A binder for this site has to satisfy opposite charges and bury nonpolar groups on the same patch of surface. The target, the bacterial UPF0235 protein GW756_03580, presents a lysine-bearing helix beside strands that mix acidic and hydrophobic side chains. The binder is a nanobody. All structures and binding effects described here are computed predictions, not measurements.

Target: MEFLASLKAQLKSKKDLKLKVKVTPSAPRSEIFDQLADGTLKVRLQAPPENGKANKALLKLLQKEFNAEAEIISGETSSKKQIRLDSREEP

Starting nanobody: QVQLVETGGGLVQTGGSLRLSCKASGRTSSLTAMGWFRQAPGKERDFVAKIRLRKGTTTYADSVKGRFTISRDNASNMVYLLMNNLKPEDTAVYYCAASDVLGIRSTSASFYDYWGQGTQVTVSS

Backbone model:
């Protein structure tokens, strides 16, 4: 997806990045599948809707996708969340 | 699998100091954060402090700010809790915890995947 490549380039350049996400839990698979006009990423998660499980699954998905550490900075109990990514330094 | 072992608990007088240590072993390369929780009898496990292993960023419960200091030594896979100016209300079992994710600004225990067995801290009047 072109928008993911753009975000990865921004993260590599700036070393950190803030994202908005909109989460749908209890999906057949976990994936980032779209971006809204305002830049918000649409994410579906295989994890159940309980906030702790879905939130952990979201963070693991983002960490793998972006090769970064990920943290929810707002919206812990909401489907709309703000995430901070911090790039992992790679040789 | 990650194993956590706490040491350094004991009995100390009010106003005293104690340093807890937590050794992480096993597959530690995926860990992003480590921290301390405590549980007094009849109470739920409460957040004390956490540290982000790569950056060293710390977070403290309000009740311990200014008195407790969390630190890490990544080369030895150790995390420490220096507890100064101890009070009787600090009496609890202290648990080391570790996570694959940074978690949320939340201090919830549910984000920690790995736990130690706990070490008793008793602060006498």
């Amino acid at each position: 997806m072109e928008f993911l490549a753009s975000l990865k380039a921004q993260l590599k350049s700036k070393k950190d990045l803030k994202l908005k996400v909109k989460v749908t839990p209890s999906a057949p698979r976990s994936e980032i599948f779209d971006q809204l006009a305002d830049g918000t990423l649409k994410v579906r998660l295989q994890a159940p809707p309980e906030n702790g499980k879905a939130n952990k699954a979201l963070l693991k998905l983002l960490q793998k996708e972006f090769n970064a550490e990920a943290e929810i900075i707002s919206g812990e109990t909401s489907s709309k969340k703000q995430i901070r990514l911090d790039s992992r330094e790679e040789p | 699998q990650v194993q956590l072992v706490e040491t350094g608990g004991g009995l100390v007088q009010t106003g005293g100091s104690l340093r807890l240590s937590c050794k992480a072993s096993g597959r530690t390369s995926s860990l992003t954060a480590m921290g301390w929780f405590r549980q007094a009898p009849g109470k739920e496990r409460d957040f004390v402090a956490k540290i982000r292993l790569r950056k060293g960023t710390t977070t403290y419960a309000d009740s311990v700010k200014g008195r407790f200091t969390i630190s890490r030594d990544n080369a030895s896979n150790m995390v420490y809790l220096l507890m100064n100016n101890l009070k009787p209300e600090d009496t609890a079992v202290y648990y080391c915890a570790a996570s694959d994710v940074l978690g949320i600004r939340s201090t919830s225990a549910s984000f920690y995947d790995y736990w130690g067995q706990g070490t008793q801290v008793t602060v006498s009047s």

Numbering runs sequentially along each chain and follows no antibody scheme. Each mutant is made from, and compared with, the baseline, meaning the best design so far.

We begin with S106H in CDR3, where the binder's Ser106 hydrogen-bonds to Glu76 in a target loop. With this mutation, affinity is predicted to stay put, and serine is retained. The histidine rests against Glu76, so packing may make up for the hydrogen bond, or that bond may be worth little.

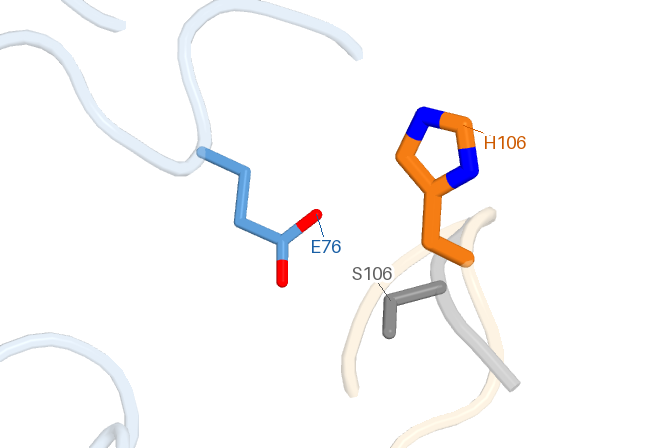
S106H beside target Glu76, with the old side chain in gray, the new one in orange and the target in blue. Only one of the repeated predictions is pictured each time, with dashes for its possible hydrogen bonds; the text follows the consensus of the predictions, so the two can differ.

D113I replaces a CDR3 aspartate that forms a salt bridge with Lys56 on the target helix. The complex is expected to form less readily, and the baseline stands. The mutant cannot be placed reliably, but a branched hydrocarbon is plausibly a poor neighbor for a charged lysine.

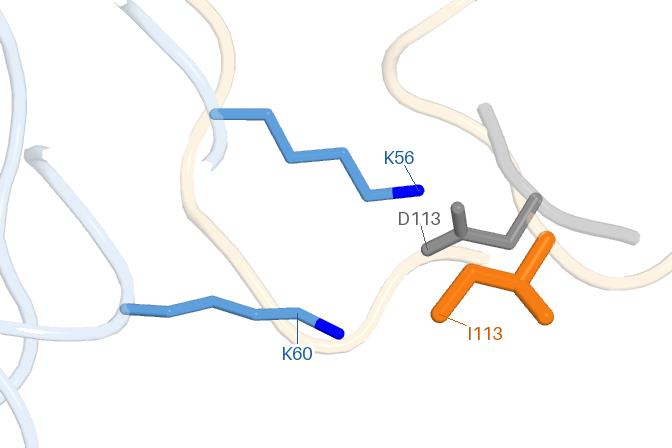
D113I with target Lys56 and Lys60.

The next mutant combines T32D in CDR1 with R54K in CDR2. The binder's Thr32 lies against target Glu69, while its Arg54 forms a salt bridge with that glutamate and packs against both it and target Arg88. After these mutations, the nanobody is predicted to bind far more loosely, so neither is kept. No dependable structure emerges. An aspartate might repel Glu69, but its effect cannot be separated from that of the lysine.

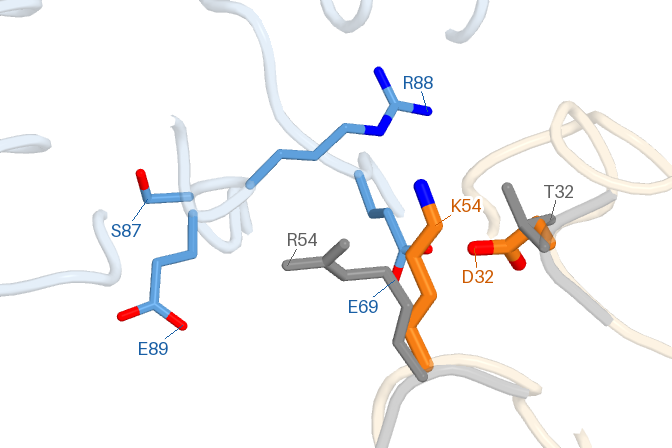
T32D and R54K laid onto the earlier design's pose, with target Glu69, Ser87, Arg88 and Glu89.

S106K puts a positive charge in place of the serine that hydrogen-bonds to target Glu76. All told, this mutant binds no differently in the model, and serine stays. The lysine finds no lasting partner, while the binder's Ser110 gains a backbone hydrogen bond to target Lys56. A nearby opposite charge does not guarantee a salt bridge.

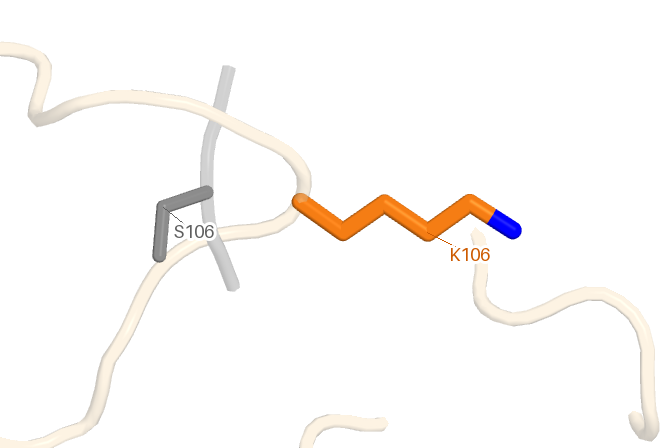
S106K, with the old binder laid onto the new pose and no target residue close enough to draw.

Now consider R52K with L102V. The binder's Arg52, in CDR2, forms salt bridges with target Glu69 and Asp86, and its Leu102, in CDR3, lies along target Glu69, Ala70 and Glu71. Predicted affinity decreases, and the pair is dropped. The mutant's placement is uncertain. Lysine may span the two carboxylates less well than arginine's broad guanidinium group, or valine may be too short to cover the strand.

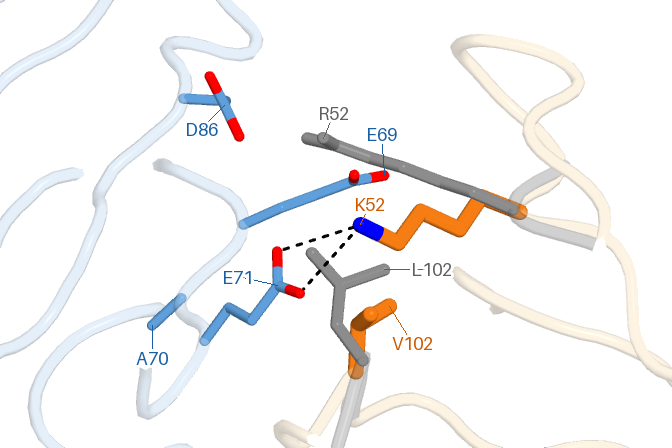
R52K and L102V with target Glu69, Ala70, Glu71 and Asp86.

Another mutant pairs R52K with D100S, changing the same arginine and a CDR3 aspartate whose backbone hydrogen-bonds to target Gln63. The complex is expected to form far less readily, so the baseline holds. There is no trustworthy pose to inspect. Both mutants containing R52K lose ground, which suggests that the arginine matters, although neither isolates it.

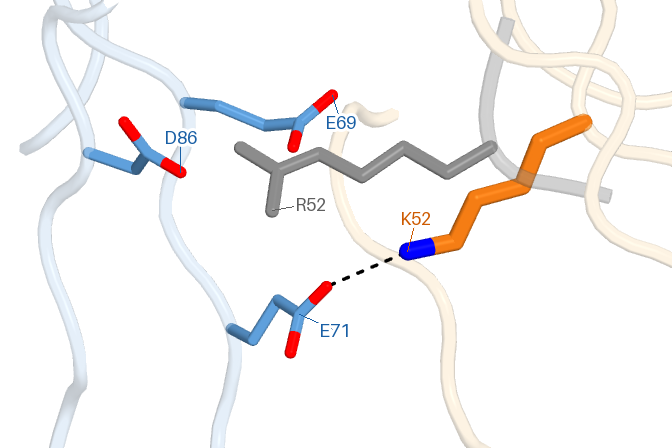
R52K with target Glu69, Glu71 and Asp86.

S106R and F111Y come together in CDR3. Beforehand, the serine hydrogen-bonds to target Glu76, and the binder's Phe111 sits against target Asn55 and Lys56. After both mutations, modelled binding is about as before, and neither is adopted. The tyrosine hydrogen-bonds to target Asn55 and Glu76 and extends its packing to Leu59, while the arginine has no stable contact. The binder's Ser110 again gains a backbone bond to target Lys56. The added hydrogen bonds may only repay the cost of taking polar groups out of water.

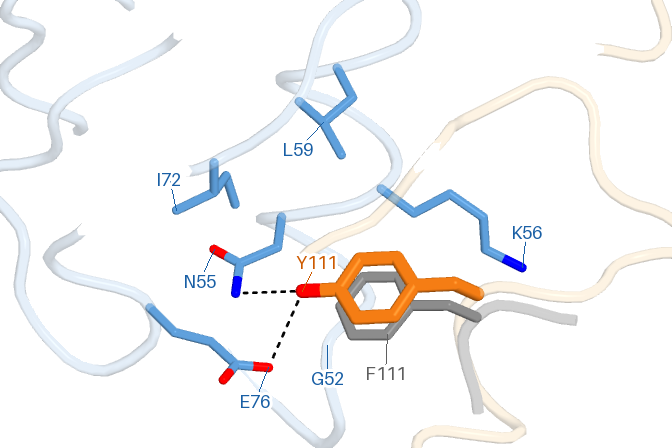
F111Y with target Asn55, Lys56, Leu59, Ile72 and Glu76.

D100E and I104G also alter CDR3. The binder's Asp100 bonds through its backbone to target Gln63, and its Ile104 packs against target Ile72 and Glu76. All told, this mutant is predicted to bind more strongly, and it becomes the baseline. Glu100 keeps the backbone bond and adds a salt bridge to target Lys60. Gly104 only grazes target Glu71 and Ile72, and the binder's Leu102 loses its packing against target Ala70. Glutamate's longer reach could be responsible, as could glycine's backbone freedom.

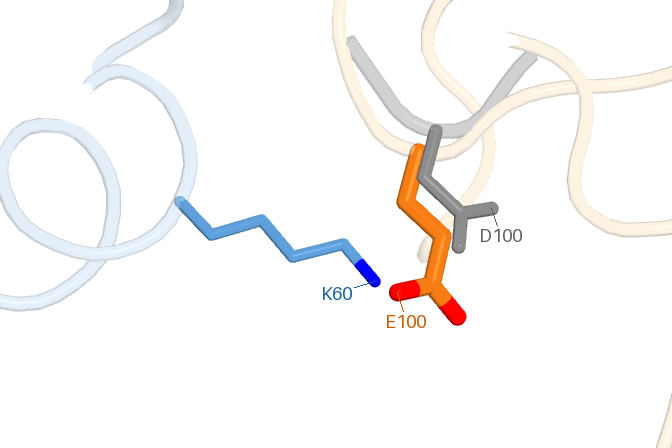
D100E with target Lys60.

In this baseline, the binder's Asp113 forms salt bridges with target Lys56 and Lys60, and D113S removes its charge. Computed affinity increases greatly, and the mutation is carried forward. The serine hardly meets Lys56, but elsewhere the binder's Arg52 packs against target Asp86, and its Leu102 gains packing and a backbone-to-backbone hydrogen bond with target Ala70. The benefit may come from how this particular loop settles against the strand, since serine's own contacts do not explain it.

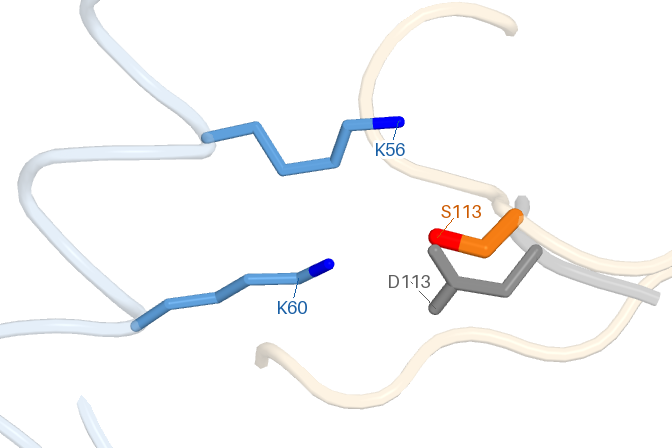
D113S with target Lys56 and Lys60.

Y112Q replaces a CDR3 tyrosine that merely brushes target Lys56. Upon this mutation, the complex is predicted to form far less readily, and tyrosine stays. Glutamine makes equally little contact. However, the binder's Leu102 and Gly103 lose their backbone bonds to target Ala70 and Ile72, respectively, and Leu102 no longer packs against target Glu69. The tyrosine probably supports the shape of the loop, a role that needs little contact with the target.

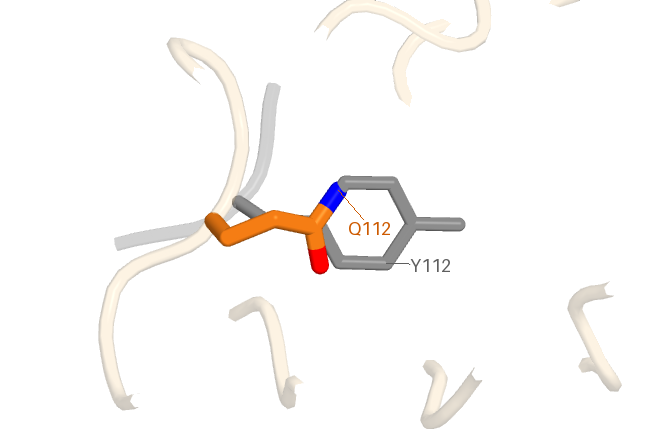
Y112Q, with no target residue near enough to be shown.

V101L enlarges a CDR3 valine that nestles against Leu59, Lys60 and Gln63 of the target helix. Afterward, the nanobody is expected to bind much more loosely, and valine is retained. Leucine packs against target Lys56, Leu59 and Lys60, and the binder's Lys55 and Phe111 gain packing. Yet the binder loses Glu100's salt bridge to Lys60, Leu102's backbone bond to Ala70 and Arg52's packing against Asp86. One extra carbon seems enough to shift the loop out of position.

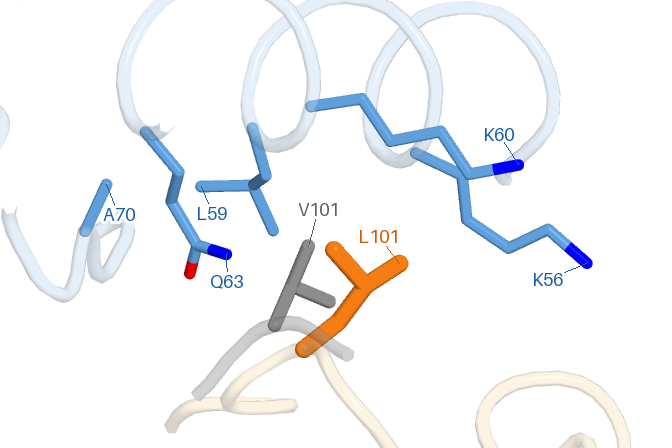
V101L with target Lys56, Leu59, Lys60, Gln63 and Ala70.

R105P changes a CDR3 arginine that hydrogen-bonds to the backbone of target Ile73 and, through its own backbone, to target Glu76. Overall, the mutant binds more strongly in the model and becomes the baseline. Proline packs against target Ile72, Ile73 and Glu76. Its nonpolar ring suits the isoleucines, and its restricted backbone may lower the cost of ordering the loop.

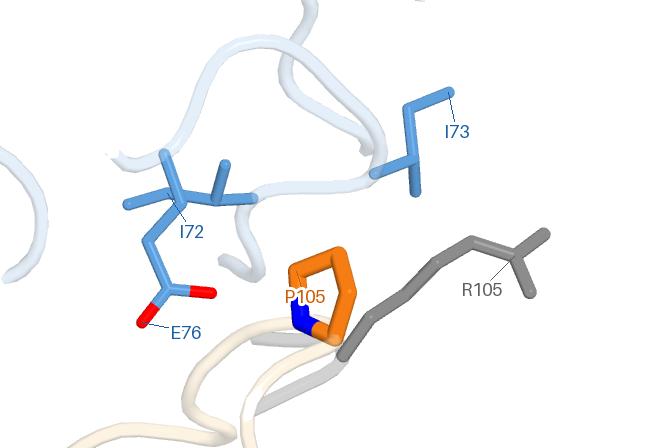
R105P with target Ile72, Ile73 and Glu76.

Next door, G104R adds a long side chain where glycine only skims target Ile72 and Glu76. Predicted affinity falls sharply, so glycine remains. The arginine forms a salt bridge with Glu76 and hydrogen-bonds to the backbone of target Ile73. Meanwhile, the binder loses its backbone pairing with target Ala70 and Ile72, along with Arg52's packing against target Asp86. The new side-chain contacts apparently cannot replace that pairing.

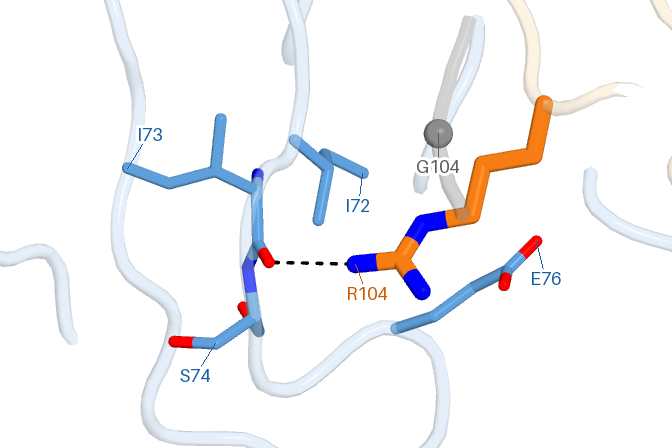
G104R with target Ile72, Ile73, Ser74 and Glu76.

V101D and F111L both face the helix. The binder's Val101 touches target Leu59 and Lys60, and its Phe111 now touches target Asn55, Leu59 and Glu76. The complex is expected to form much less readily, and both mutations are discarded. Without a reliable structure, we can only infer that a charge beside Leu59, the loss of the aromatic ring, or both spoil the hydrophobic packing.

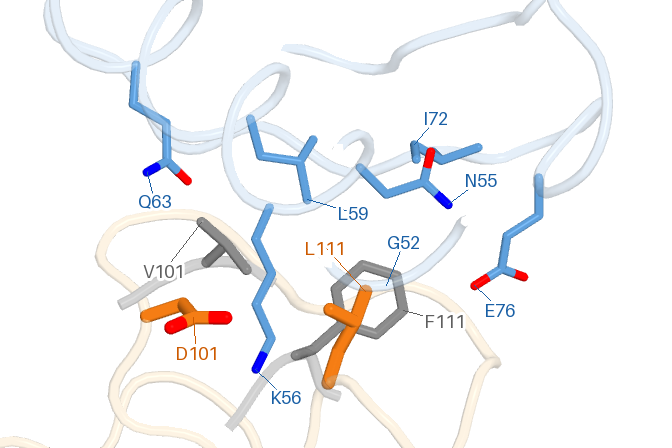
V101D and F111L with target Asn55, Lys56, Leu59, Gln63 and Glu76.

S113D restores the original aspartate where the binder's serine now hydrogen-bonds to target Lys56. After this mutation, the nanobody is predicted to bind much as before, and serine is kept. The salt bridges to target Lys56 and Lys60 return without a net benefit. Notice that the reversal does not undo the large earlier gain. The loop has since acquired Pro105, which may make it less sensitive to this position.

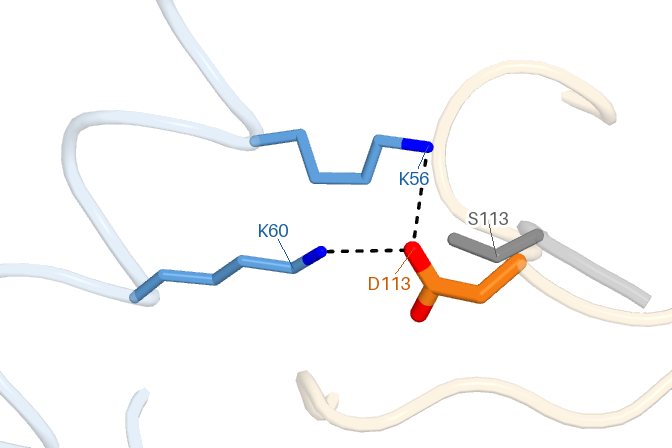
S113D with target Lys56 and Lys60.

Y112F with S113R removes the hydroxyl from the tyrosine that brushes target Lys56 and replaces the serine bonded to that lysine. All told, computed binding is far weaker, and the baseline is unchanged. The mutant has no convincing pose. Repulsion between arginine and the helix lysines is a reasonable guess, though the missing hydroxyl may also matter.

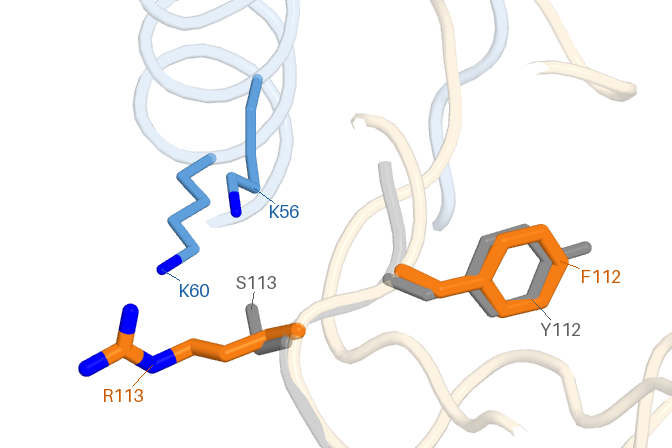
Y112F and S113R laid onto the earlier design's pose, with target Lys56 and Lys60.

R54Y takes us back to CDR2, where the binder's Arg54 now hydrogen-bonds to the backbone of target Ser87. Affinity is expected to decrease, and arginine stays. Tyrosine loses that bond and makes only glancing contact with target Glu69. A flexible, positive hydrogen-bond donor probably suits this acidic region better.

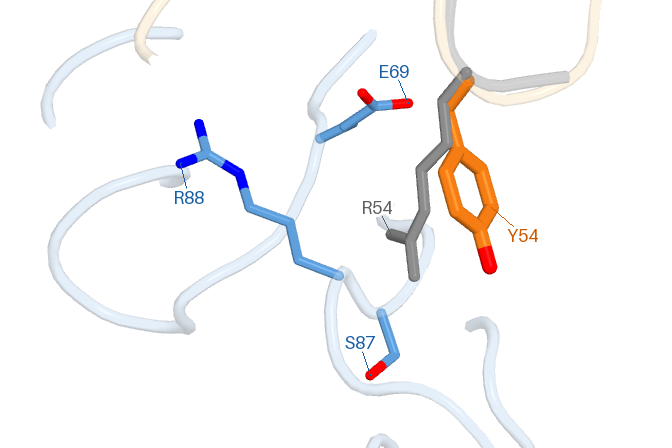
R54Y with target Glu69, Ser87 and Arg88.

The best design carries D100E, I104G, R105P and D113S. It is predicted to bind far better than the starting nanobody, and its interface is modelled with confidence.

Final nanobody: QVQLVETGGGLVQTGGSLRLSCKASGRTSSLTAMGWFRQAPGKERDFVAKIRLRKGTTTYADSVKGRFTISRDNASNMVYLLMNNLKPEDTAVYYCAASEVLGGPSTSASFYSYWGQGTQVTVSS

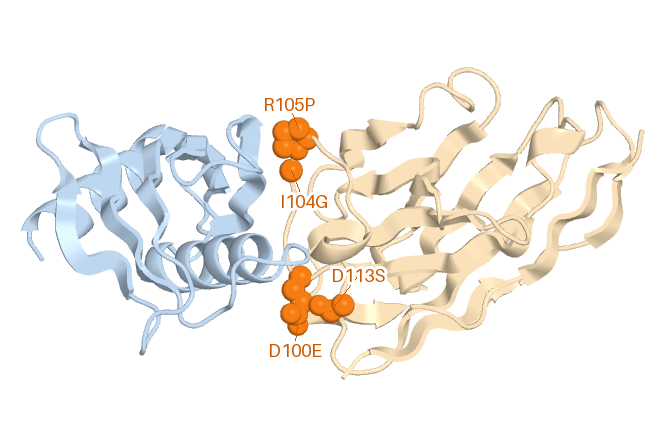
The final complex, with the target in pale blue, the binder in pale orange and the side chains that differ from the start as orange spheres.

The predictions favor a CDR3 that pairs with the target strand, joining the backbones of binder Leu102 and Gly103 to target Ala70 and Ile72. Glycine at binder position 104, proline at 105 and tyrosine at 112 appear to support this arrangement. Against the helix, the favored binder covers target Leu59 with compact Val101 and aromatic Phe111, and reaches target Lys60 with acidic Glu100. In CDR2, it keeps Arg52, Arg54 and Lys55 facing the region around target Glu69 and Asp86.

Binder position 106 tolerates several polar side chains, and position 113 accepts serine or aspartate in the final loop. The predictions argue against extra bulk at 101, arginine at 104, glutamine at 112, isoleucine at 113 and tyrosine at 54. Placing like charges together also looks unfavorable, although that evidence comes only from double mutants. Above all, they favor preserving the backbone pairing over adding side-chain contacts that disturb it.